User: The target is CB076 protein, with this sequence: MASKEVTITVRLIRSFEHRNFKPVVYHGVNFDQTVKEFIVFLKQDIPLRISLPPPFRNYKYDKLKIIHQAHKSKTNELVLSLEDDDTLMLKEDHTLKAAGIANETEIAFFCEEDYKNYKANPISSW

The starting minibinder is: ESRLERFARRFFREYARDLRRKGYPARLIDLEEDGDEAYLTVMYEDRSGELDFIDIAFDSRSDSMKLWPDEYSEDAYEIADEAWRVFERVLRRR

Predicted structure:
């Protein structure tokens, strides 16, 4: 039972342009569940977290992508890598395990429309 | 423009001015209104050169403010303290 559970960090992304994000840590995540089931869980849990500012609680997150392997130190300054969508974007009908989730994985939860718009013109704004 | 929105924009104008005088350039990157509440997201440059955020909520029913400072910012206390000073000043002049 415990061997089927992992700890993961979900990076909630409000804005790619402004790099506005907040991490939420989830313990005891059953990685045999599907990505779709996990997304439903996140959409139910995030609005209840009073430690998050209200604009983060009800934002239109709809996609998950692995925030990459640790070897990319330059990406520490990026909200989310714009590469490897085919392999790092989680497919809803896969289990978390099949999607590559393991203990200590960090994944981004974001609005796909925002991601596509940013990817088309990746300018950071200050 | 609602009265709450005008309050929030006046608050930000004075807050940004006071932050800039203390060496913290700041921008309002989002303002949302939901009934009797308004939410501001303020982005600022801390003294180490990092871009940080403070989220601020106003509740017009109780004339109250709540803050979510950037928990990893070394300057978060001063940023939050300034928000309280500005809030009390703007509320008093209302």
């Amino acid at each position: 039972m415990a061997s089927k559970e992992v700890t993961i960090t979900v990076r909630l992304i409000r804005s790619f342009e402004h790099r506005n994000f907040k991490p939420v840590v989830y313990h005891g995540v059953n990685f045999d569940q599907t990505v779709k089931e996990f997304i439903v869980f996140l959409k139910q849990d995030i609005p209840l977290r009073i430690s998050l500012p209200p604009p983060f609680r009800n934002y239109k997150y709809d996609k998950l992508k692995i925030i990459h392997q640790a070897h990319k130190s330059k990406t520490n300054e990026l909200v989310l890598s714009l590469e490897d969508d085919d392999t790092l974007m989680l497919k809803e009908d896969h289990t978390l395990k099949a999607a590559g989730i393991a203990n200590e994985t960090e994944i981004a939860f974001f609005c796909e429309e925002d991601y596509k718009n940013y990817k088309a013109n990746p300018i950071s704004s200050w | 423009e609602s009265r709450l929105e005008r309050f929030a924009r006046r608050f930000f104008r004075e807050y940004a001015r006071d932050l800039r005088r203390k060496g913290y350039p700041a921008r309002l990157i989002d303002l949302e209104e939901d009934g009797d509440e308004a939410y501001l997201t303020v982005m600022y440059e801390d003294r180490s050169g990092e871009l940080d955020f403070i989220d601020i909520a106003f509740d017009s029913r109780s004339d109250s403010m709540k803050l979510w400072p950037d928990e990893y910012s070394e300057d978060a206390y001063e940023i939050a303290d300034e928000a309280w000073r500005v809030f009390e000043r703007v509320l008093r002049r209302r």

Reply: Every verdict on binding here comes from computed assessments of predicted structures, so neither structures nor outcomes are measured.

User: What does M43Q do to the binder?

Reply: M43, on the binder's second strand, rests against target H18 and W126. The substitution is expected to leave affinity about the same, so the starting design remains the reference. Q43 only grazes H18, and binder R27 loses its hydrogen bond to the W126 backbone, suggesting that these contacts are dispensable.

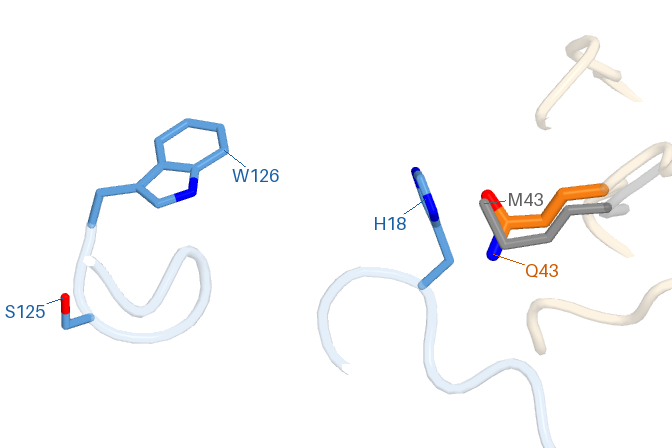
M43Q beside target H18, S125 and W126, with the old side chain gray, the new one orange and target residues blue. Throughout, dashed lines are the polar contacts of just the one model drawn; a bond that most other predictions lack is treated as absent in the text.

User: What about D30E with M43F?

Reply: D30, on the first strand, forms a salt bridge with target R14, while M43 touches target H18 and W126. This mutant is expected to reduce affinity sharply. It has no reliable predicted pose, so contacts cannot show whether the longer acid or the rigid ring is responsible.

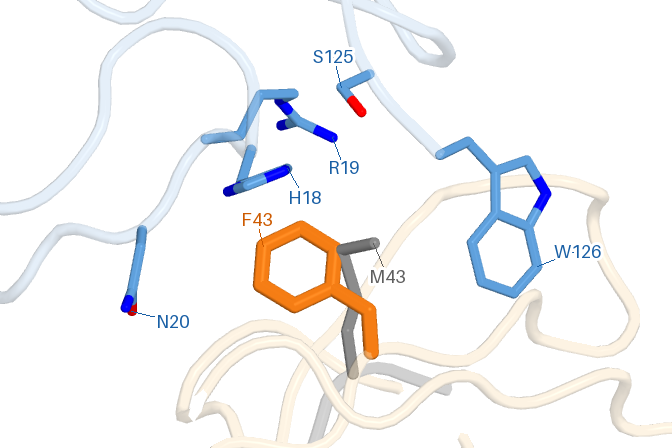
M43F with target H18, R19, N20 and W126.

User: And R27K together with D55Y?

Reply: R27, on the first strand, hydrogen bonds to target S125 and the backbone of W126, and also lies against W126. D55, on the third strand, touches target P53. The pair is expected to enhance affinity and becomes the reference.

K27 keeps all but the backbone bond. Y55 hydrogen bonds to target N20 and meets P53 and F56, a nonpolar patch that plausibly suits a ring better than a carboxylate, though neither substitution is tested alone. Binder I29 now reaches N20, and binder D70 pairs with target K22, while binder Y39 and W68 shed some contacts.

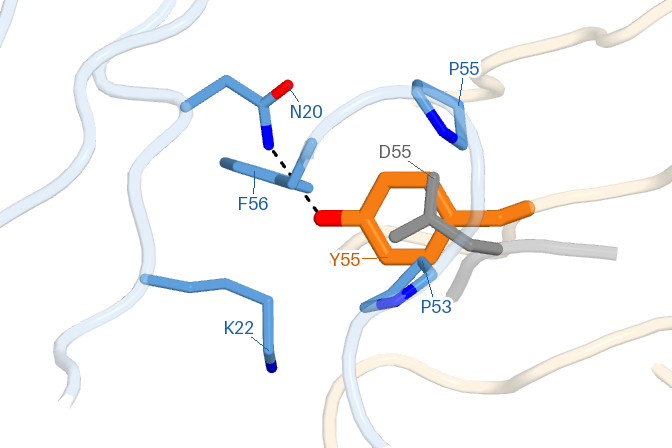
D55Y among target N20, K22, P53 and F56.

User: How does I29V with Y55D compare?

Reply: I29, on the first strand, contacts target H18 and N20, and Y55 engages target N20, P53 and F56. Reduced affinity is expected. V29 retains only H18 and D55 only P53. Both let go of N20, which may explain the decline despite contacts gained elsewhere.

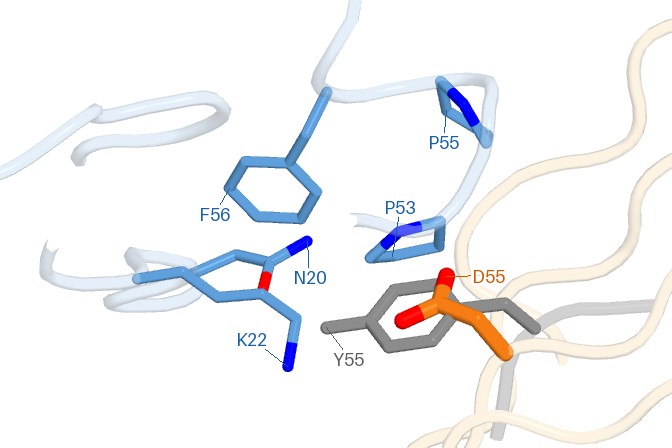
Y55D near target N20, P53 and F56.

User: Suppose I29V comes with F53H instead?

Reply: In the reference, third-strand F53 leans on target N20, and I29 on target H18 and N20. Affinity is expected to hold about steady, and neither substitution is kept. V29 again touches only H18, while H53 retains N20 and hydrogen bonds to the H18 backbone. Binder Y55 loses its bond to N20. Valine seems tolerable, which points toward Y55D as the previous mutant's problem.

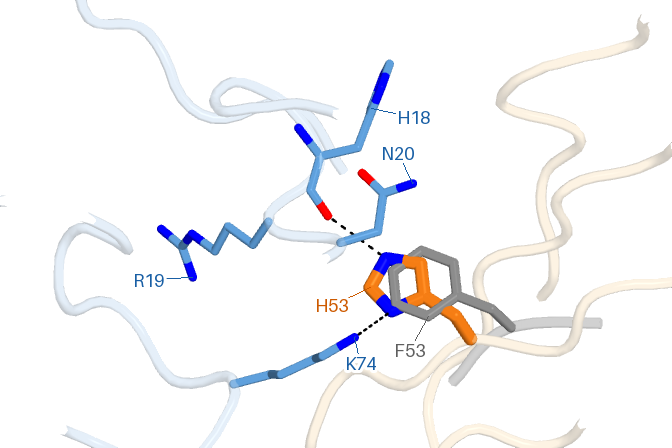
F53H alongside target H18, R19 and N20.

User: What happens with E32W?

Reply: E32, on the first strand, shares target R14 with binder D30, each forming a salt bridge. Tryptophan is expected to reduce affinity. It merely brushes target R14 and P55, so the binder apparently gives up a charge pair for little packing in return.

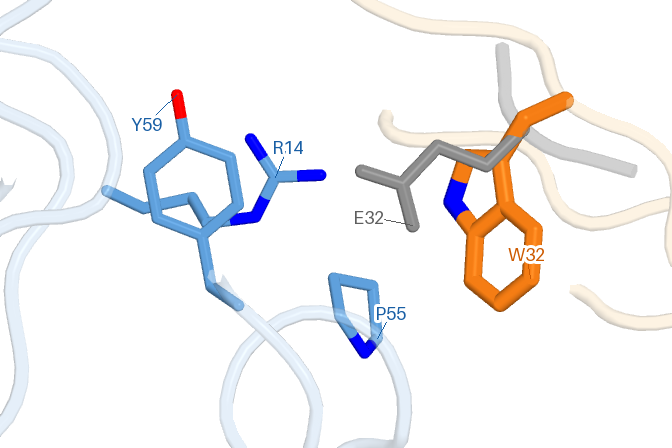
E32W with target R14, P55 and Y59.

User: How does M43Y fare?

Reply: M43 still sits against target H18 and W126, and this replacement is expected to reduce affinity. Y43 keeps only W126. Nearby, binder P25, K27 and I29 lose their links to target W126, S125 and N20, respectively. Since glutamine is tolerated here, the likelier cause is a bulky ring unsettling its neighbors.

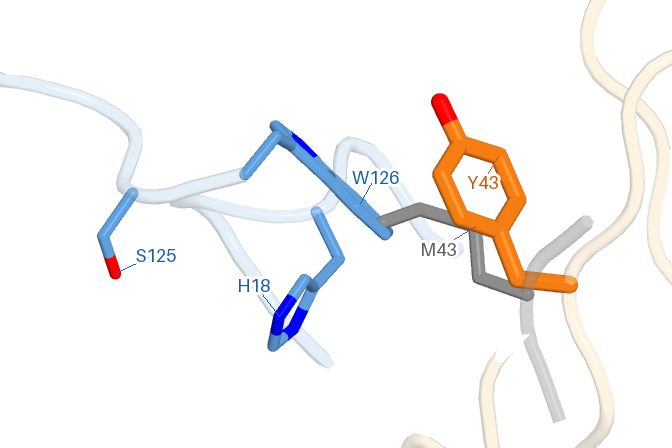
M43Y next to target H18, S125 and W126.

User: What about Y39F plus W68V?

Reply: Y39, on the second strand, and W68, on the fourth, both lie against target P54. Little change in affinity is expected, and the reference stands. F39 holds that contact, whereas V68 makes no lasting one. Neither the hydroxyl at 39 nor the tryptophan at 68 seems to contribute much in this setting.

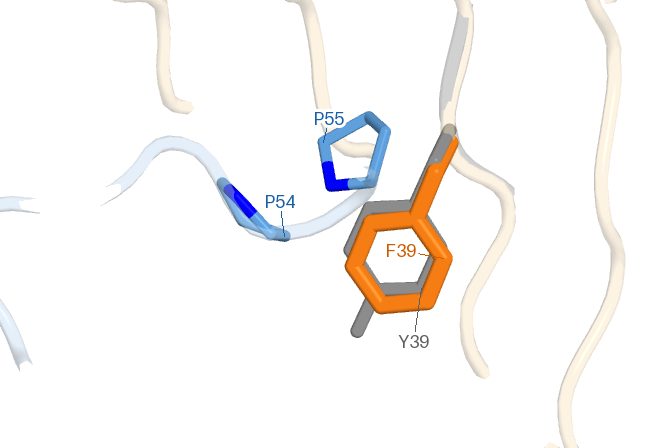
Y39F beside target P54 and P55.

User: What does K27S do?

Reply: K27 hydrogen bonds to target S125 and lies along W126. Serine is expected to reduce affinity. It makes no stable target contact, and binder P25 also parts from W126. The side chain is probably too short to reach the end of the target chain.

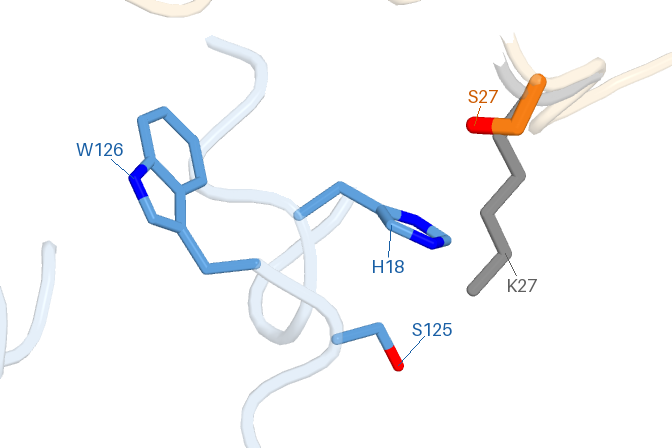
K27S near target S125 and W126.

User: And K27S combined with L51E?

Reply: L51, on the third strand, touches target W126, as does K27, which also bonds to target S125. A large reduction in affinity is expected, and no dependable pose emerges. The drop exceeds that of K27S alone, suggesting that a charged glutamate is a poor replacement for leucine against the indole ring.

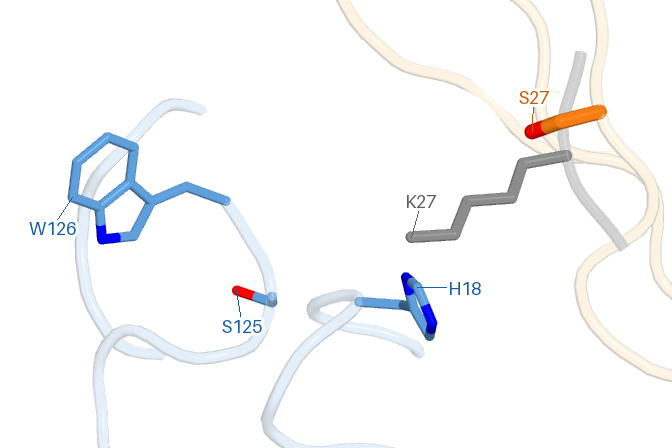
K27S, from the double mutant, with target H18, S125 and W126.

User: How about I29Q with M43L?

Reply: Both original residues contact target H18, with I29 also on target N20 and M43 on W126. Together the substitutions are expected to reduce affinity greatly. The binder cannot be placed with confidence, so contacts offer no explanation. Losing nonpolar surface at 29 might matter, but so might the branching of leucine at 43.

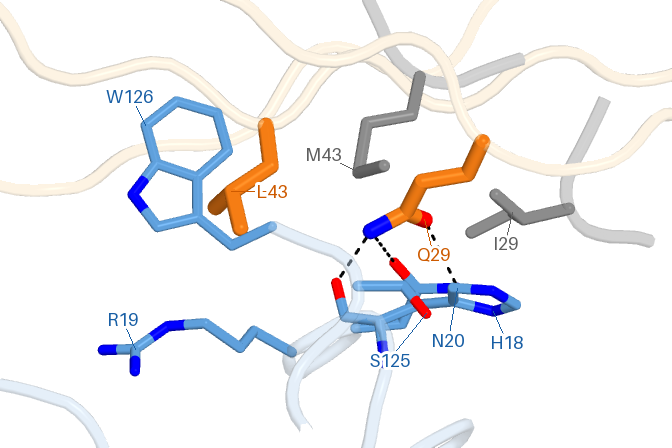
I29Q and M43L amid target H18, N20 and W126.

User: What is predicted for I29M with D70Q?

Reply: I29 meets target H18 and N20, and D70, in a binder loop, forms a salt bridge with target K22. This mutant is expected to reduce affinity steeply, and its bound arrangement is uncertain. Neutral glutamine cannot keep a salt bridge, but that effect is inseparable from the methionine's.

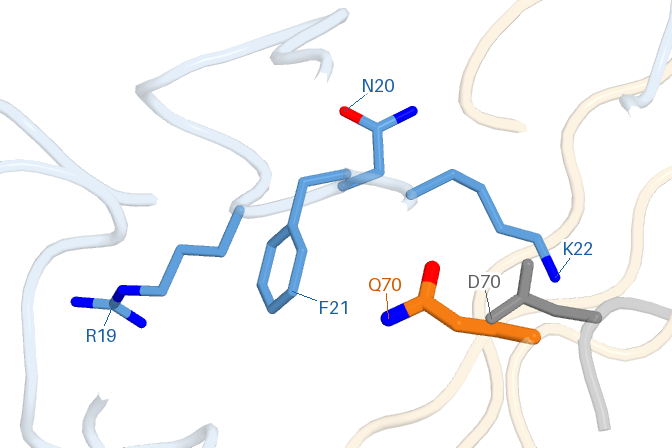
D70Q with target N20, F21 and K22.

User: What about I29V with W68Y?

Reply: I29 touches target H18 and N20, while W68 touches only target P54. The combination is expected to enhance affinity, and both substitutions enter the reference.

V29 keeps just H18. Y68 spreads across target L52, P53 and P54 and hydrogen bonds to R57. Binder Y39 gains target P55 and binder F53 gains H18, while binder P25 leaves target W126 and binder M43 leaves H18. Tyrosine, offering both a flat ring and a hydroxyl, is the likelier contributor, since earlier I29V mutants show no gain, but it is not tested alone.

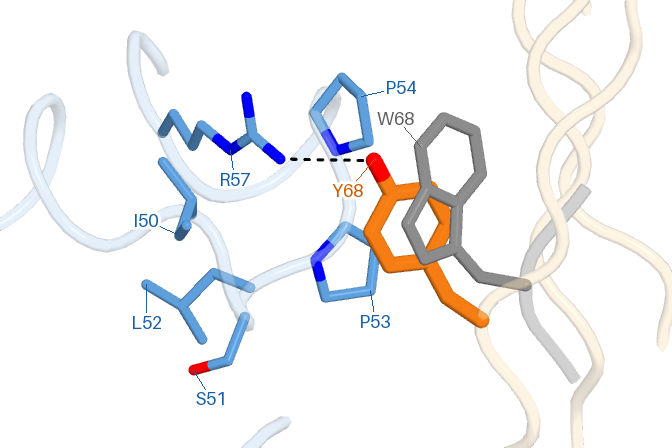
W68Y alongside target L52, P53, P54 and R57.

User: How does K27Y compare with that?

Reply: K27 still bonds to target S125 and rests on W126. Tyrosine here is expected to reduce affinity markedly. Y27 scarcely reaches W126 and lacks the S125 bond, and binder F53 loses target H18 and R19. A long, flexible, positive side chain seems to fit where a stiff ring does not.

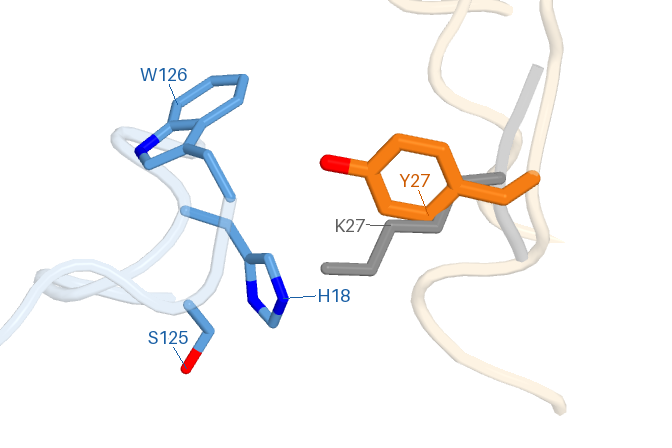
K27Y beside target H18, S125 and W126.

User: And E45K?

Reply: E45, on the second strand, only skims target W126. Lysine is expected to enhance affinity, making this mutant the reference. K45 settles against W126, and binder P25 regains its contact there. Lysine's longer hydrocarbon stem may cover the indole better, and its positive charge may suit both the ring and the target's C-terminus.

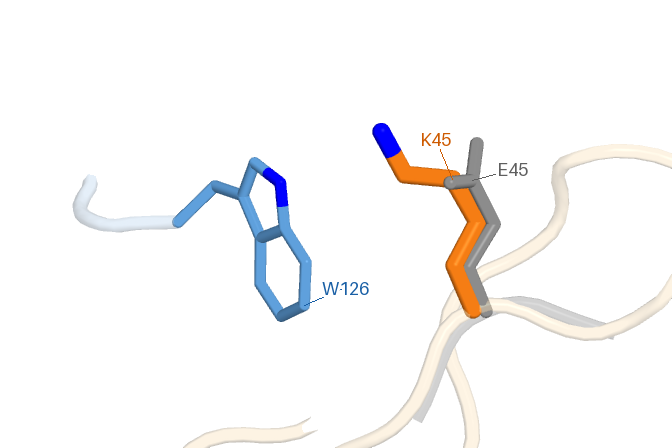
E45K next to target W126.

User: What happens with F53S?

Reply: F53 now spans target H18, R19 and N20. Affinity is expected to fall a long way. S53 makes just a hydrogen bond to N20, binder Y55 loses its packing against target N20 and K22, and binder P25 slips off target W126. Given that histidine is tolerated earlier, a ring here probably supplies coverage that a small polar group cannot.

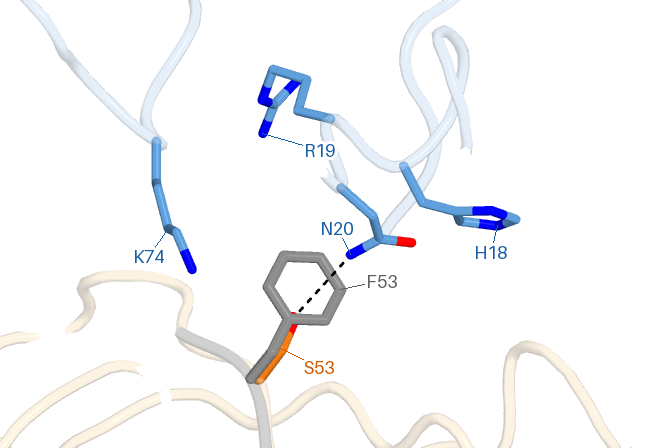
F53S with target H18, R19 and N20.

User: How about E32Q with Y68Q?

Reply: E32 pairs with target R14, and Y68 covers target L52, P53 and P54 while bonding to R57. These substitutions are expected to reduce affinity substantially. Q32 hardly meets target R14 or P55. Q68 keeps P53 and bonds to the backbone of target S51, but loses the rest. Losing the salt bridge and the ring could both contribute, in unknown shares.

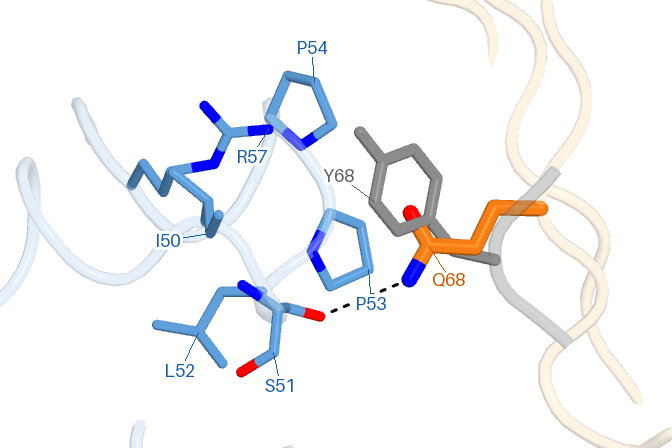
Y68Q near target S51, L52, P53, P54 and R57.

User: What about K27S with Y55D?

Reply: In this reference, K27 simply rests on target W126. Y55 hydrogen bonds to target N20 and lies against N20, K22, P53 and F56. The mutant is expected to reduce affinity severely. S27 has no persistent contact and D55 retains only P53, so two separate parts of the interface probably weaken together.

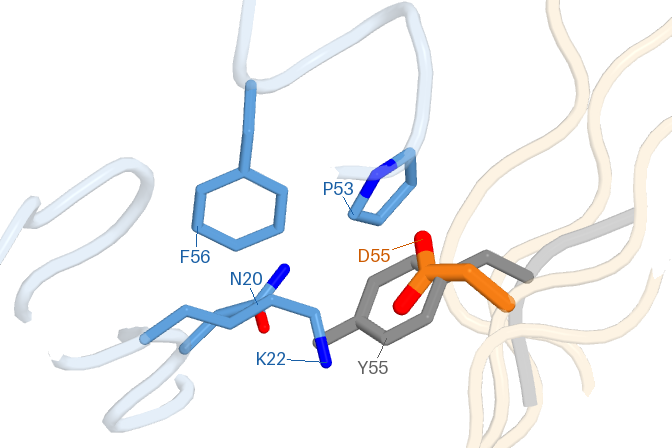
Y55D among target N20, K22, P53 and F56.

User: Which design is best overall?

Reply: The one carrying R27K, I29V, E45K, D55Y and W68Y. Its interface is confidently modelled, and the substitutions together are expected to enhance affinity greatly over the start.

Its sequence is: ESRLERFARRFFREYARDLRRKGYPAKLVDLEEDGDEAYLTVMYKDRSGELDFIYIAFDSRSDSMKLYPDEYSEDAYEIADEAWRVFERVLRRR

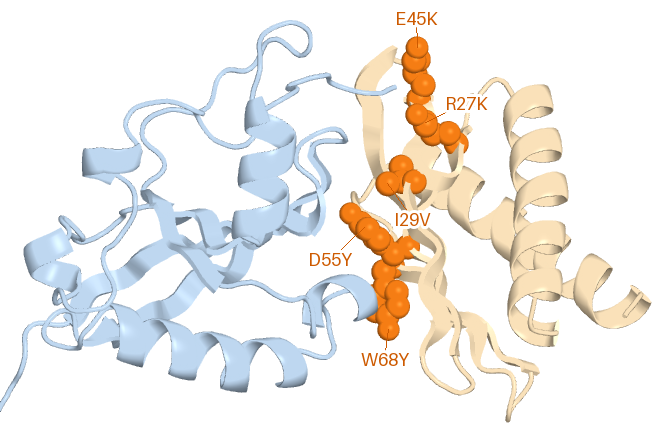
The whole final complex, with the target pale blue, the binder pale orange and side chains that differ from the start as orange spheres.

User: What does this target want from a binder?

Reply: The predictions favor aromatic rings along the binder's strands: F53 over target H18 to N20, Y55 linking target N20 and K22 to P53 and F56, and Y68 covering target L52 to P54 while bonding to R57. Binder Y39 adds packing on the target's prolines, and phenylalanine appears acceptable there.

They also favor acids at binder 30 and 32 facing target R14, and valine or isoleucine at 29 against target H18. Target W126 is best surrounded by binder P25, M43 and L51, with long, flexible lysines at 27 and 45.

The predictions disfavor serine or tyrosine at 27, tryptophan at 32, tyrosine at 43 and serine at 53. Acids at 51 or 55, glutamine at 29, 32 or 68, and loss of the acid at 70 also look risky, though that evidence comes only from paired substitutions.